# Mutating an antibody against a DUF1653 protein

The target, a DUF1653 domain-containing protein from Candidatus Woesebacteria: MDHSTKKLDQQIAQAIQKVDIGGVYYHYKNSEKFYVVESVGFLEATEEVCVVYRALYDKGIVWVRTLENFIEKIGDTSRFVKVS

The starting binder, an antibody Fv: VH: QVQLLESGGKLVKPGGSLRLSCAASGFTLNDYNMIWIRQAPGKGLEWISYIVANTNFKIYADSLMGRFTISRDNAKNSLYLQMNSLRTEDTAVYYCARLTLIVSEDTDDTYVSDHWGQGTLVTVSS VL: DIVMTQSPLSLPVTPGEPASISCRSSQSLLNPDGSNRLEWYLQKPGQSPQLLIYLASNRFSGVPDRFSGSGSGTDFTLKISRVEAEDAGVYYCMQRLRYPQTFGGGTKVEIK

Predicted complex (target, then binder):
């Protein structure tokens, strides 16, 4: 059994309980600018779990945030709010 | 001159299907977020579906329960709403509308529904 | 969903007199950038809705200056300083702060 692979798989499994890959979200500051979560992965240098998401407006820029930052609560709302 | 023209509304029996069309002129439809909004007789307005500019991402009101499908045909510069398993509560005038971005130096951008079609009446009755 | 409540339901007005329409939201419409994400629409008889006001107080292009919007947070008002015959119709407020965007129930303005 590869313990390194098992650890990484468990971290991803926990991440997808908190964020939906393929889900559509908006940032709390503008509810009409949508993003799609394309994947979750690791920042290689730190092994932090990150969310990779793409803007569904303008040029479709791909963004990356740590999982913690992506799911953070901002007052009574979440930083990113799921639409579908 | 920007124009939207809905068509296809008619009387249908419950459980039936119907496809609405929205022909756009004076702008490239794919460059704008487009929406369907409906208005039941004597009632207010209800947002029902959204298709995102330059993508195939689609968003639906939960109340539709997967019965409706929004689409566009860029070659015909047209928006469509496929409605299945129709119910009497789906009786309404259906509008297509364009969302136009308003850019401000002082606040975040906002969209407005600045162009609406004339509407097409769908009646679902026995 | 944010519930939008309008009053009155019906507003008969004599031409030349002012009119005032109230809209209240179940949650604050104040965005972190300081703007209130509230719009006003007019649906004239037999027509589709047309945009009057965006961001609570900004008149859309071509809208006469007799229309003004005000308010913040949960309480908003549309005023018509001198009602004209062409102003008859149903007025709707709509919030654009949170998905799904939602409309008020409407206020029917009738000319007496």
């Amino acid at each position: 059994m590869d313990h390194s692979t098992k650890k990484l798989d468990q971290q991803i499994a926990q991440a997808i309980q908190k964020v939906d890959i393929g889900g559509v979200y908006y940032h709390y500051k503008n509810s009409e600018k949508f993003y799609v979560v394309e994947s979750v992965g690791f920042l290689e240098a730190t092994e932090e779990v990150c969310v990779v998401y793409r803007a569904l407006y303008d040029k479709g820029i791909v963004w990356v945030r740590t999982l913690e930052n992506f799911i953070e609560k901002i007052g009574d709302t979440s930083r990113f709010v799921k639409v579908s | 001159q920007v124009q939207l023209l809905e068509s296809g509304g008619k009387l249908v029996k419950p459980g039936g299907s119907l496809r609405l069309s929205c022909a756009a002129s004076g702008f490239t439809l794919n460059d704008y977020n487009m929406i369907w909004i409906r208005q039941a007789p004597g009632k207010g307005l209800e947002w029902i579906s959204y298709i995102v500019a330059n993508t195939n991402f689609k968003i639906y009101a939960d109340s539709l329960m997967g019965r409706f499908t929004i689409s566009r045909d860029n070659a015909k510069n047209s928006l469509y709403l496929q409605m299945n398993s129709l119910r009497t509560e789906d009786t309404a005038v259906y509008y297509c509308a364009r969302l136009t971005l308003i850019v401000s130096e002082d606040t975040d951008d906002t969209y407005v529904s600045d162009h609406w079609g004339q509407g097409t009446l769908v009646t679902v009755s026995s | 969903d944010i519930v939008m409540t309008q009053s009155p339901l019906s507003l008969p007005v004599t031409p030349g007199e002012p009119a005032s329409i109230s809209c209240r939201s179940s949650q604050s419409l104040l965005n972190p950038d300081g703007s209130n994400r509230l719009e006003w629409y007019l649906q004239k008889p037999g027509q589709s809705p047309q945009l009057l006001i965006y961001l609570a107080s900004n008149r859309f292009s071509g809208v006469p200056d007799r229309f003004s919007g005000s308010g913040s947070g949960t309480d908003f008002t549309l005023k018509i300083s001198r009602v004209e015959a062409e102003d008859a119709g149903v007025y709707y407020c709509m919030q654009r702060l949170r998905y799904p965007q939602t409309f008020g129930g409407g206020t029917k303005v009738e000319i007496k």

The site centers on a polar target loop running from Y28 to F34, with Y26, L56 and V83 nearby. The light chain's CDR-L1 and CDR-L3 meet this loop, as does the heavy chain's CDR-H3, while CDR-H2 covers the hydrophobic surface around target F34.

Numbering is sequential along each chain, and binder residues are labeled heavy or light. Every structure and outcome here is computed, and none has been measured in the lab.

## Step 1: heavy F57M, light L97S and light R98A

Heavy F57 rests against target V36 and L56. Light L97 hydrogen-bonds through its backbone to target S31, and light R98 touches target Y26 and bonds to the Y28 backbone.

This trio is likely a setback, and it is dropped. The variant cannot be placed reliably on the target. Losing bulky side chains may hurt, but no single mutation can be blamed.

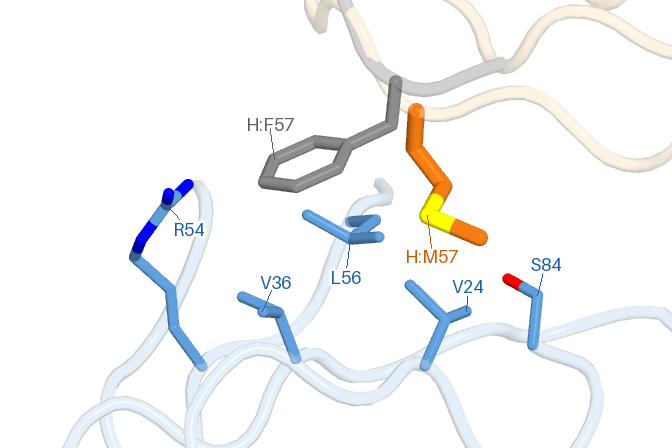
Heavy F57M laid onto the earlier pose near target V36 and L56, with the old side chain gray, the new one orange and target residues blue. Here and below, any dashes link polar atoms that lie close in one sampled model; some don't hold up in repeat predictions, and the text doesn't count them.

## Step 2: heavy F57Y, light N31D and light Q101P

Heavy F57 again starts beside target V36 and L56. Light N31 hydrogen-bonds to the target K29 backbone, and light Q101 lies against target E32.

Together, these changes decrease predicted affinity and are discarded. The pose is uncertain, so the cause is too, though aspartate and proline both give up a side-chain hydrogen-bond donor.

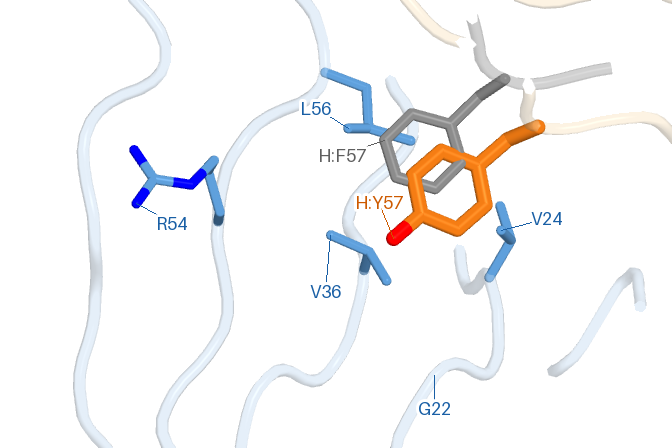
Heavy F57Y with target V24, V36, R54 and L56.

## Step 3: heavy I59Y

Heavy I59 sits against target F34 and V83.

The short version for I59Y: likely worse binding. No dependable pose emerges. Tyrosine may be too large for this hydrophobic spot, and isoleucine stays.

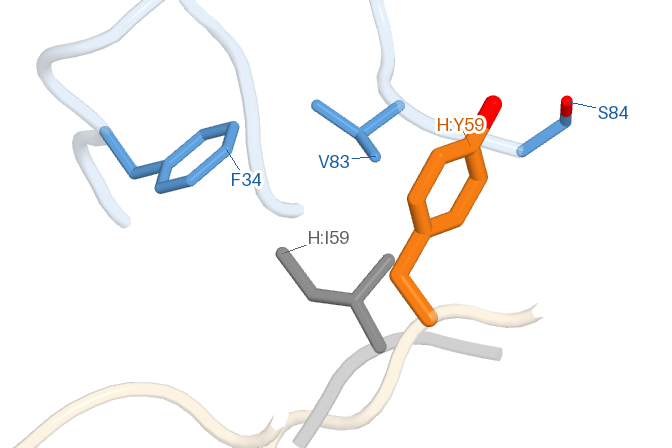
Heavy I59Y with target F34, V83 and S84.

## Step 4: heavy V52M

Heavy V52, in CDR-H2, touches target L56.

V52M is likely a major setback. The model cannot settle on a placement, perhaps because the longer methionine crowds a space that fits valine.

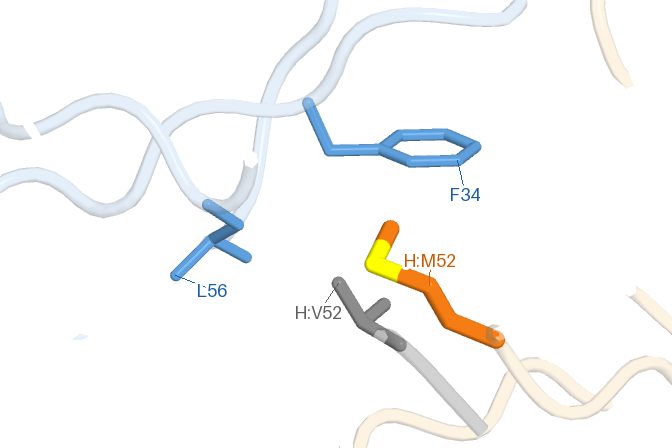
Heavy V52M with target F34 and L56.

## Step 5: light N31S, R96Q and L97W

Light N31 bonds to the target K29 backbone. Light R96 forms a salt bridge with target E32, and both it and light L97 make backbone hydrogen bonds to target S31.

The combination leaves predicted affinity about the same and is not kept. The serine only grazes target K29, while the tryptophan leans on it. The glutamine replaces the salt bridge with a hydrogen bond, and the backbone bonds survive. Gains and losses may cancel.

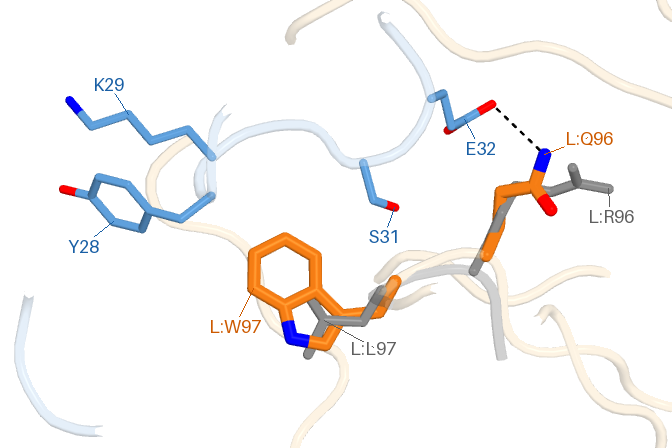
Light R96Q and L97W with target Y28, K29, S31 and E32.

## Step 6: heavy V52F

This time an aromatic ring replaces the valine beside target L56.

The short version for V52F: likely worse binding. The pose is unreliable, but the result fits methionine's in suggesting limited room.

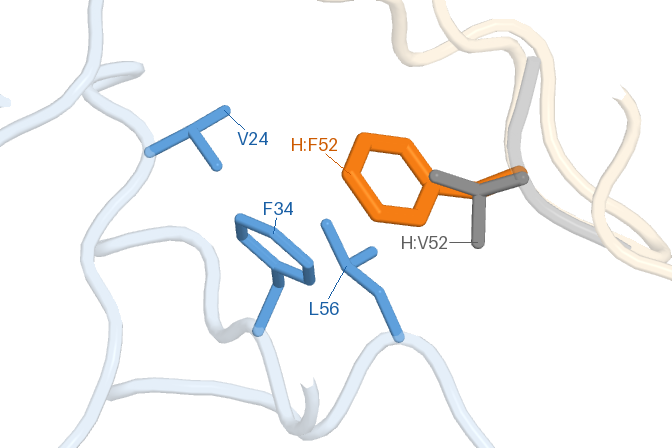
Heavy V52F with target V24, F34 and L56.

## Step 7: light L97R

Light L97 reaches target S31 through a backbone hydrogen bond.

L97R is likely a wash, so leucine stays. The arginine bonds to the target Y28 backbone instead, and light R98 picks up target T77. The new charge forms no salt bridge, which may be why the exchange comes out even.

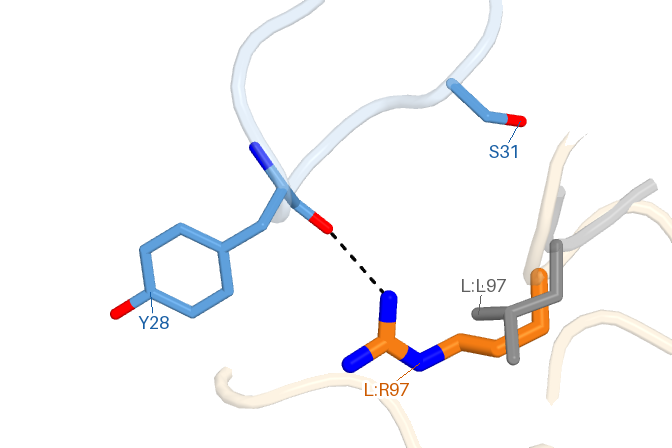
Light L97R with target Y28 and S31.

## Step 8: light R98K

Light R98 lies along target Y26 and bonds to the Y28 backbone.

The R98K change does not appreciably alter predicted affinity, and arginine is retained. Lysine only brushes target Y26, S31 and T77, so the arginine's contacts appear to contribute little here.

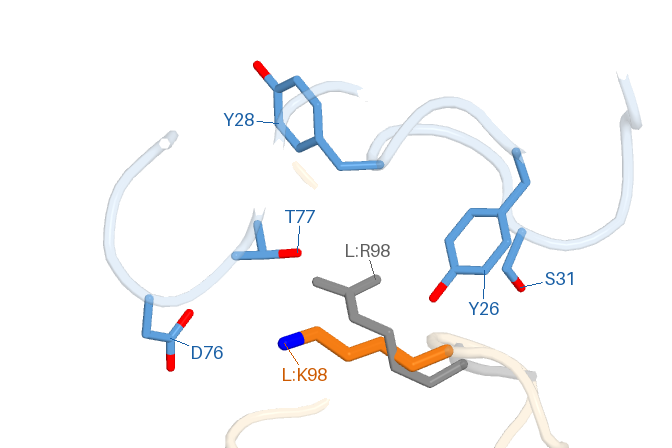
Light R98K with target Y26, Y28, S31, D76 and T77.

## Step 9: heavy L99V, heavy D109E and light Y99W

Heavy L99 scarcely reaches target E32. Heavy D109 makes a salt bridge with target K33 and a backbone bond to N30. Light Y99 sits against target Y26 and V83.

The short version for this set: likely better binding. It becomes the best design so far.

Both heavy-chain replacements keep their predecessors' contacts. The tryptophan spreads across target Y26, E32 and F34 and hydrogen-bonds to the S31 backbone, while heavy F57 shifts toward target F34 and V83. The indole, a broad ring with an NH donor, is a plausible contributor, but this step cannot separate the mutations.

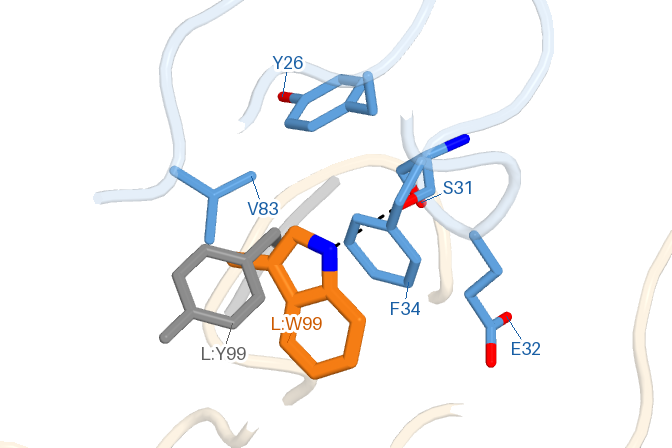
Light Y99W with target Y26, S31, E32, F34 and V83.

## Step 10: light Q101R

In the updated design, light Q101 hydrogen-bonds to target E32.

Q101R is likely an improvement, and it is carried forward. Arginine forms a salt bridge with target E32 and a hydrogen bond to S31. Light P32 also settles against target I74 and T77, though some CDR-H2 contacts go. Giving the glutamate a charged partner probably explains the gain.

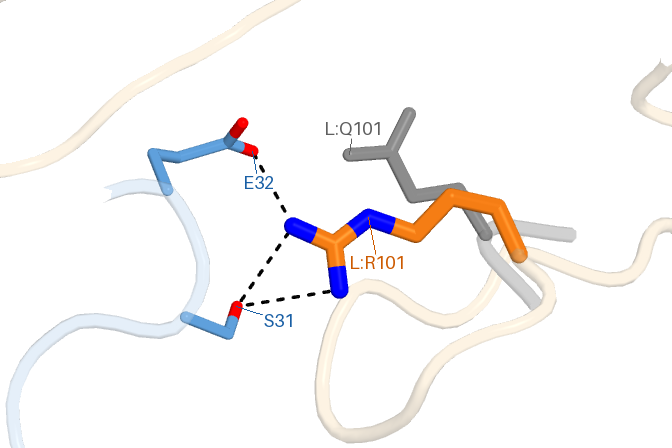
Light Q101R with target S31 and E32.

## Step 11: heavy Y50R

Heavy Y50 hydrogen-bonds to target E32 and rests on F34.

The Y50R change decreases predicted affinity and is rejected. Arginine still touches target F34, bridges to E32 and bonds to its backbone, but heavy F57 loses target F34 and light P32 loses target I74. With light R96 and R101 already near the glutamate, another positive charge may not repay the disturbed packing.

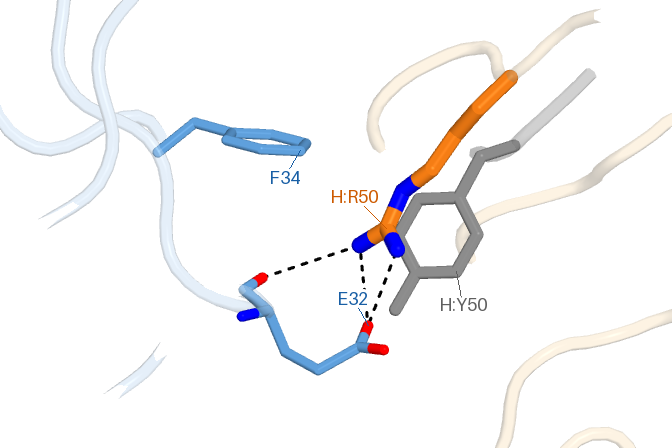
Heavy Y50R with target E32 and F34.

## Step 12: light W99N

Light W99 lies against target Y26 and F34 and bonds to the S31 backbone.

The short version for W99N: likely much worse binding. Asparagine keeps that bond and still touches target Y26, but no longer reaches F34. Heavy F57 loses that ring too. Polar contacts apparently cannot replace the large aromatic surface.

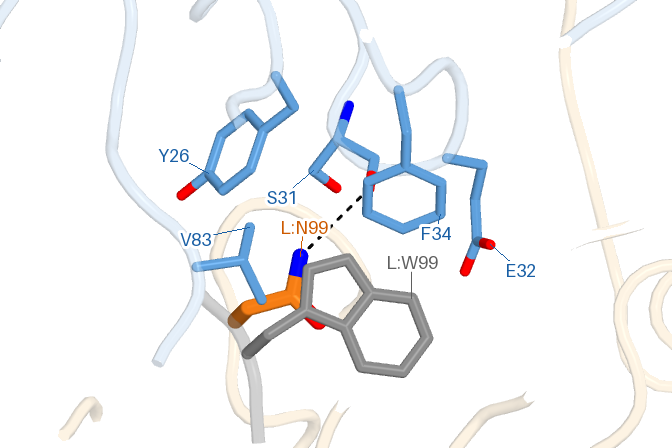
Light W99N with target Y26, S31, E32, F34 and V83.

## Step 13: heavy Y50H, light P32R and light L97V

Heavy Y50 engages target E32 and F34, light P32 nestles against target Y28, I74 and T77, and light L97 makes a backbone bond to target Y26.

This combination is likely a major setback and is dropped. No trustworthy pose remains to explain it. Replacing a compact proline with arginine could disrupt the fit, but the other mutations may matter as much.

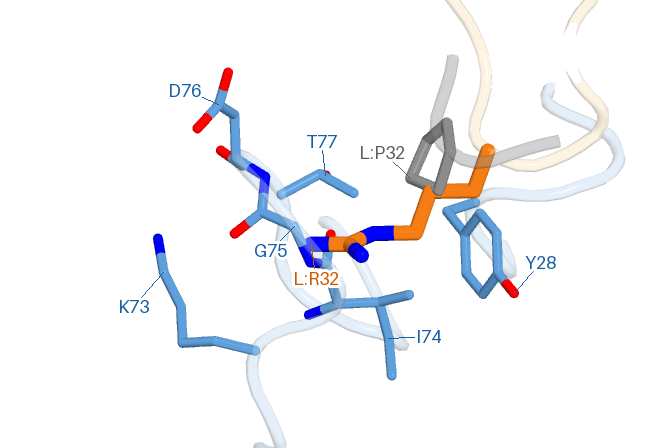
Light P32R laid onto the earlier pose, with target Y28, I74, D76 and T77.

## Step 14: heavy V52Y

In the best design so far, heavy V52 touches target F34 and Y57.

The V52Y change sharply decreases predicted affinity. Tyrosine keeps both neighbors, adds target L56 and bonds to the E32 backbone, so the contacts do not explain the loss. All the larger residues tried here fare worse, which points to crowding.

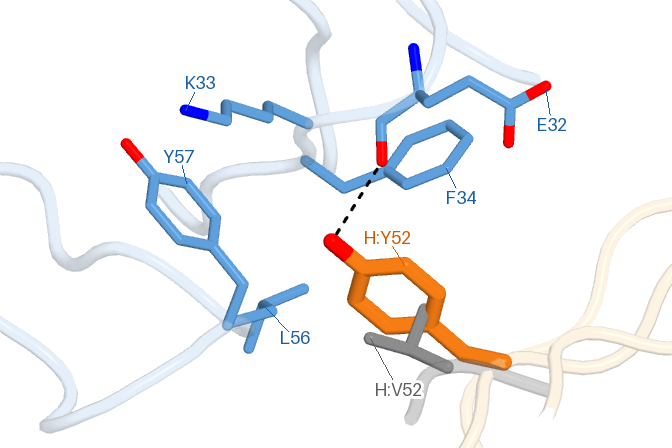
Heavy V52Y with target E32, K33, F34, L56 and Y57.

## Step 15: heavy F57L, heavy I59V and light R37K

Heavy F57 covers target V24, F34 and L56, and heavy I59 meets target F34 and V83. Light R37 bonds to the target K29 backbone.

The short version for these mutations: likely much worse binding, and none is kept. Leucine loses target L56, valine retains isoleucine's partners, and lysine finds no lasting contact. Light P32 also leaves target I74 and T77. Several shortened side chains may loosen the fit together.

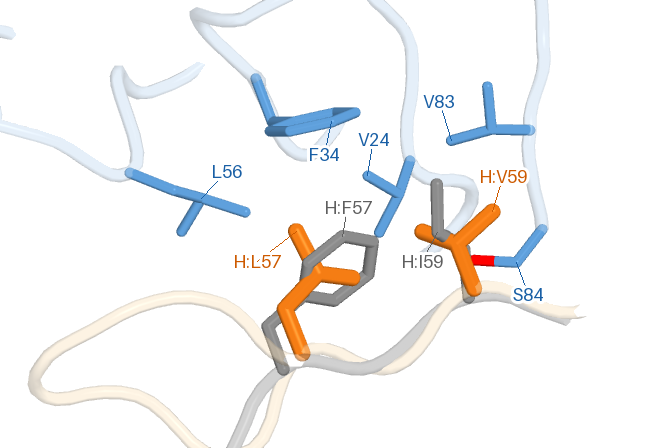
Heavy F57L and I59V with target V24, F34, L56 and V83, the old binder laid onto the new pose.

## Step 16: light W99F

Light W99 pairs its contacts on target Y26 and F34 with a hydrogen bond to the S31 backbone.

W99F is likely a setback, so tryptophan stays. Phenylalanine touches target Y26, S31, F34 and V83 but cannot donate that bond. Asparagine keeps the bond without the ring and suffers more, suggesting that both features count and the ring counts most.

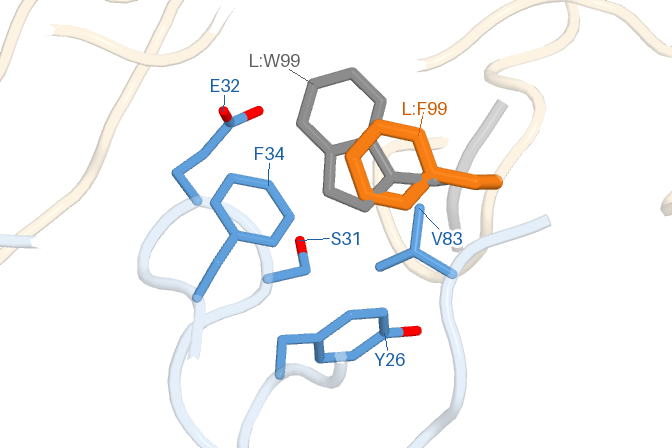
Light W99F with target Y26, S31, E32, F34 and V83.

## Step 17: light L97R

The mutation from step 7 returns in a changed background, where light L97 makes a backbone bond to target Y26.

Here, the L97R change increases predicted affinity and is kept. Arginine preserves the backbone bond and forms a salt bridge with target D76, while light N31 gains a bond to the target Y28 backbone. The intervening mutations may have positioned CDR-L3 so that the charge can reach a partner.

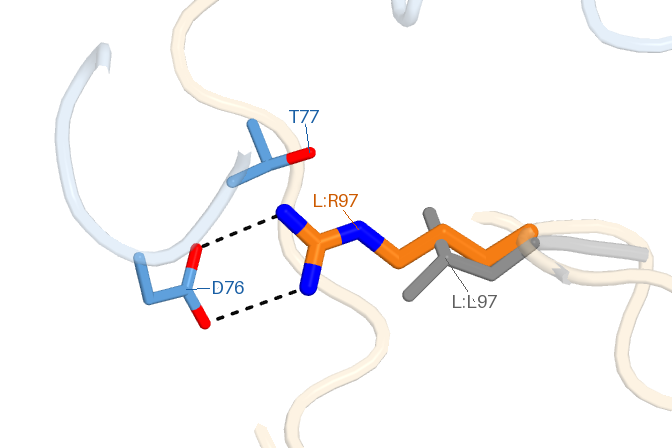
Light L97R with target D76 and T77.

## What this target wants

The best design overall carries heavy L99V and D109E with light L97R, Y99W and Q101R. It is predicted to bind far better than the start, with a confidently modeled interface.

Its sequence: VH: QVQLLESGGKLVKPGGSLRLSCAASGFTLNDYNMIWIRQAPGKGLEWISYIVANTNFKIYADSLMGRFTISRDNAKNSLYLQMNSLRTEDTAVYYCARVTLIVSEDTDETYVSDHWGQGTLVTVSS VL: DIVMTQSPLSLPVTPGEPASISCRSSQSLLNPDGSNRLEWYLQKPGQSPQLLIYLASNRFSGVPDRFSGSGSGTDFTLKISRVEAEDAGVYYCMQRRRWPRTFGGGTKVEIK

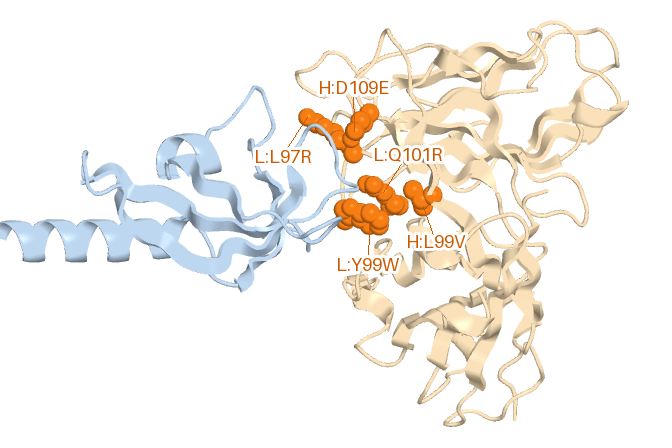
The final complex, with the target pale blue, the binder pale orange and side chains that differ from the start as orange spheres.

The predictions favor tryptophan at light 99, spanning target Y26 and F34 while bonding to the S31 backbone. They also favor arginine at light 101 for target E32 and, with the other kept mutations in place, at light 97 for target D76. Light R96 and heavy E109 supply further salt bridges, to target E32 and K33, though neither is tested alone.

Around target F34, the predictions favor the original CDR-H2 side chains: tyrosine at heavy 50, a small valine at 52 and isoleucine at 59. Heavy F57, light P32 and light R37 also look worth keeping, although they change only in combinations. Light 98 tolerates lysine in the starting design.

The changes to avoid are extra bulk at heavy 52 or 59, a smaller residue at light 99, and arginine at heavy 50. A new salt bridge appears to help most when the surrounding hydrophobic fit survives.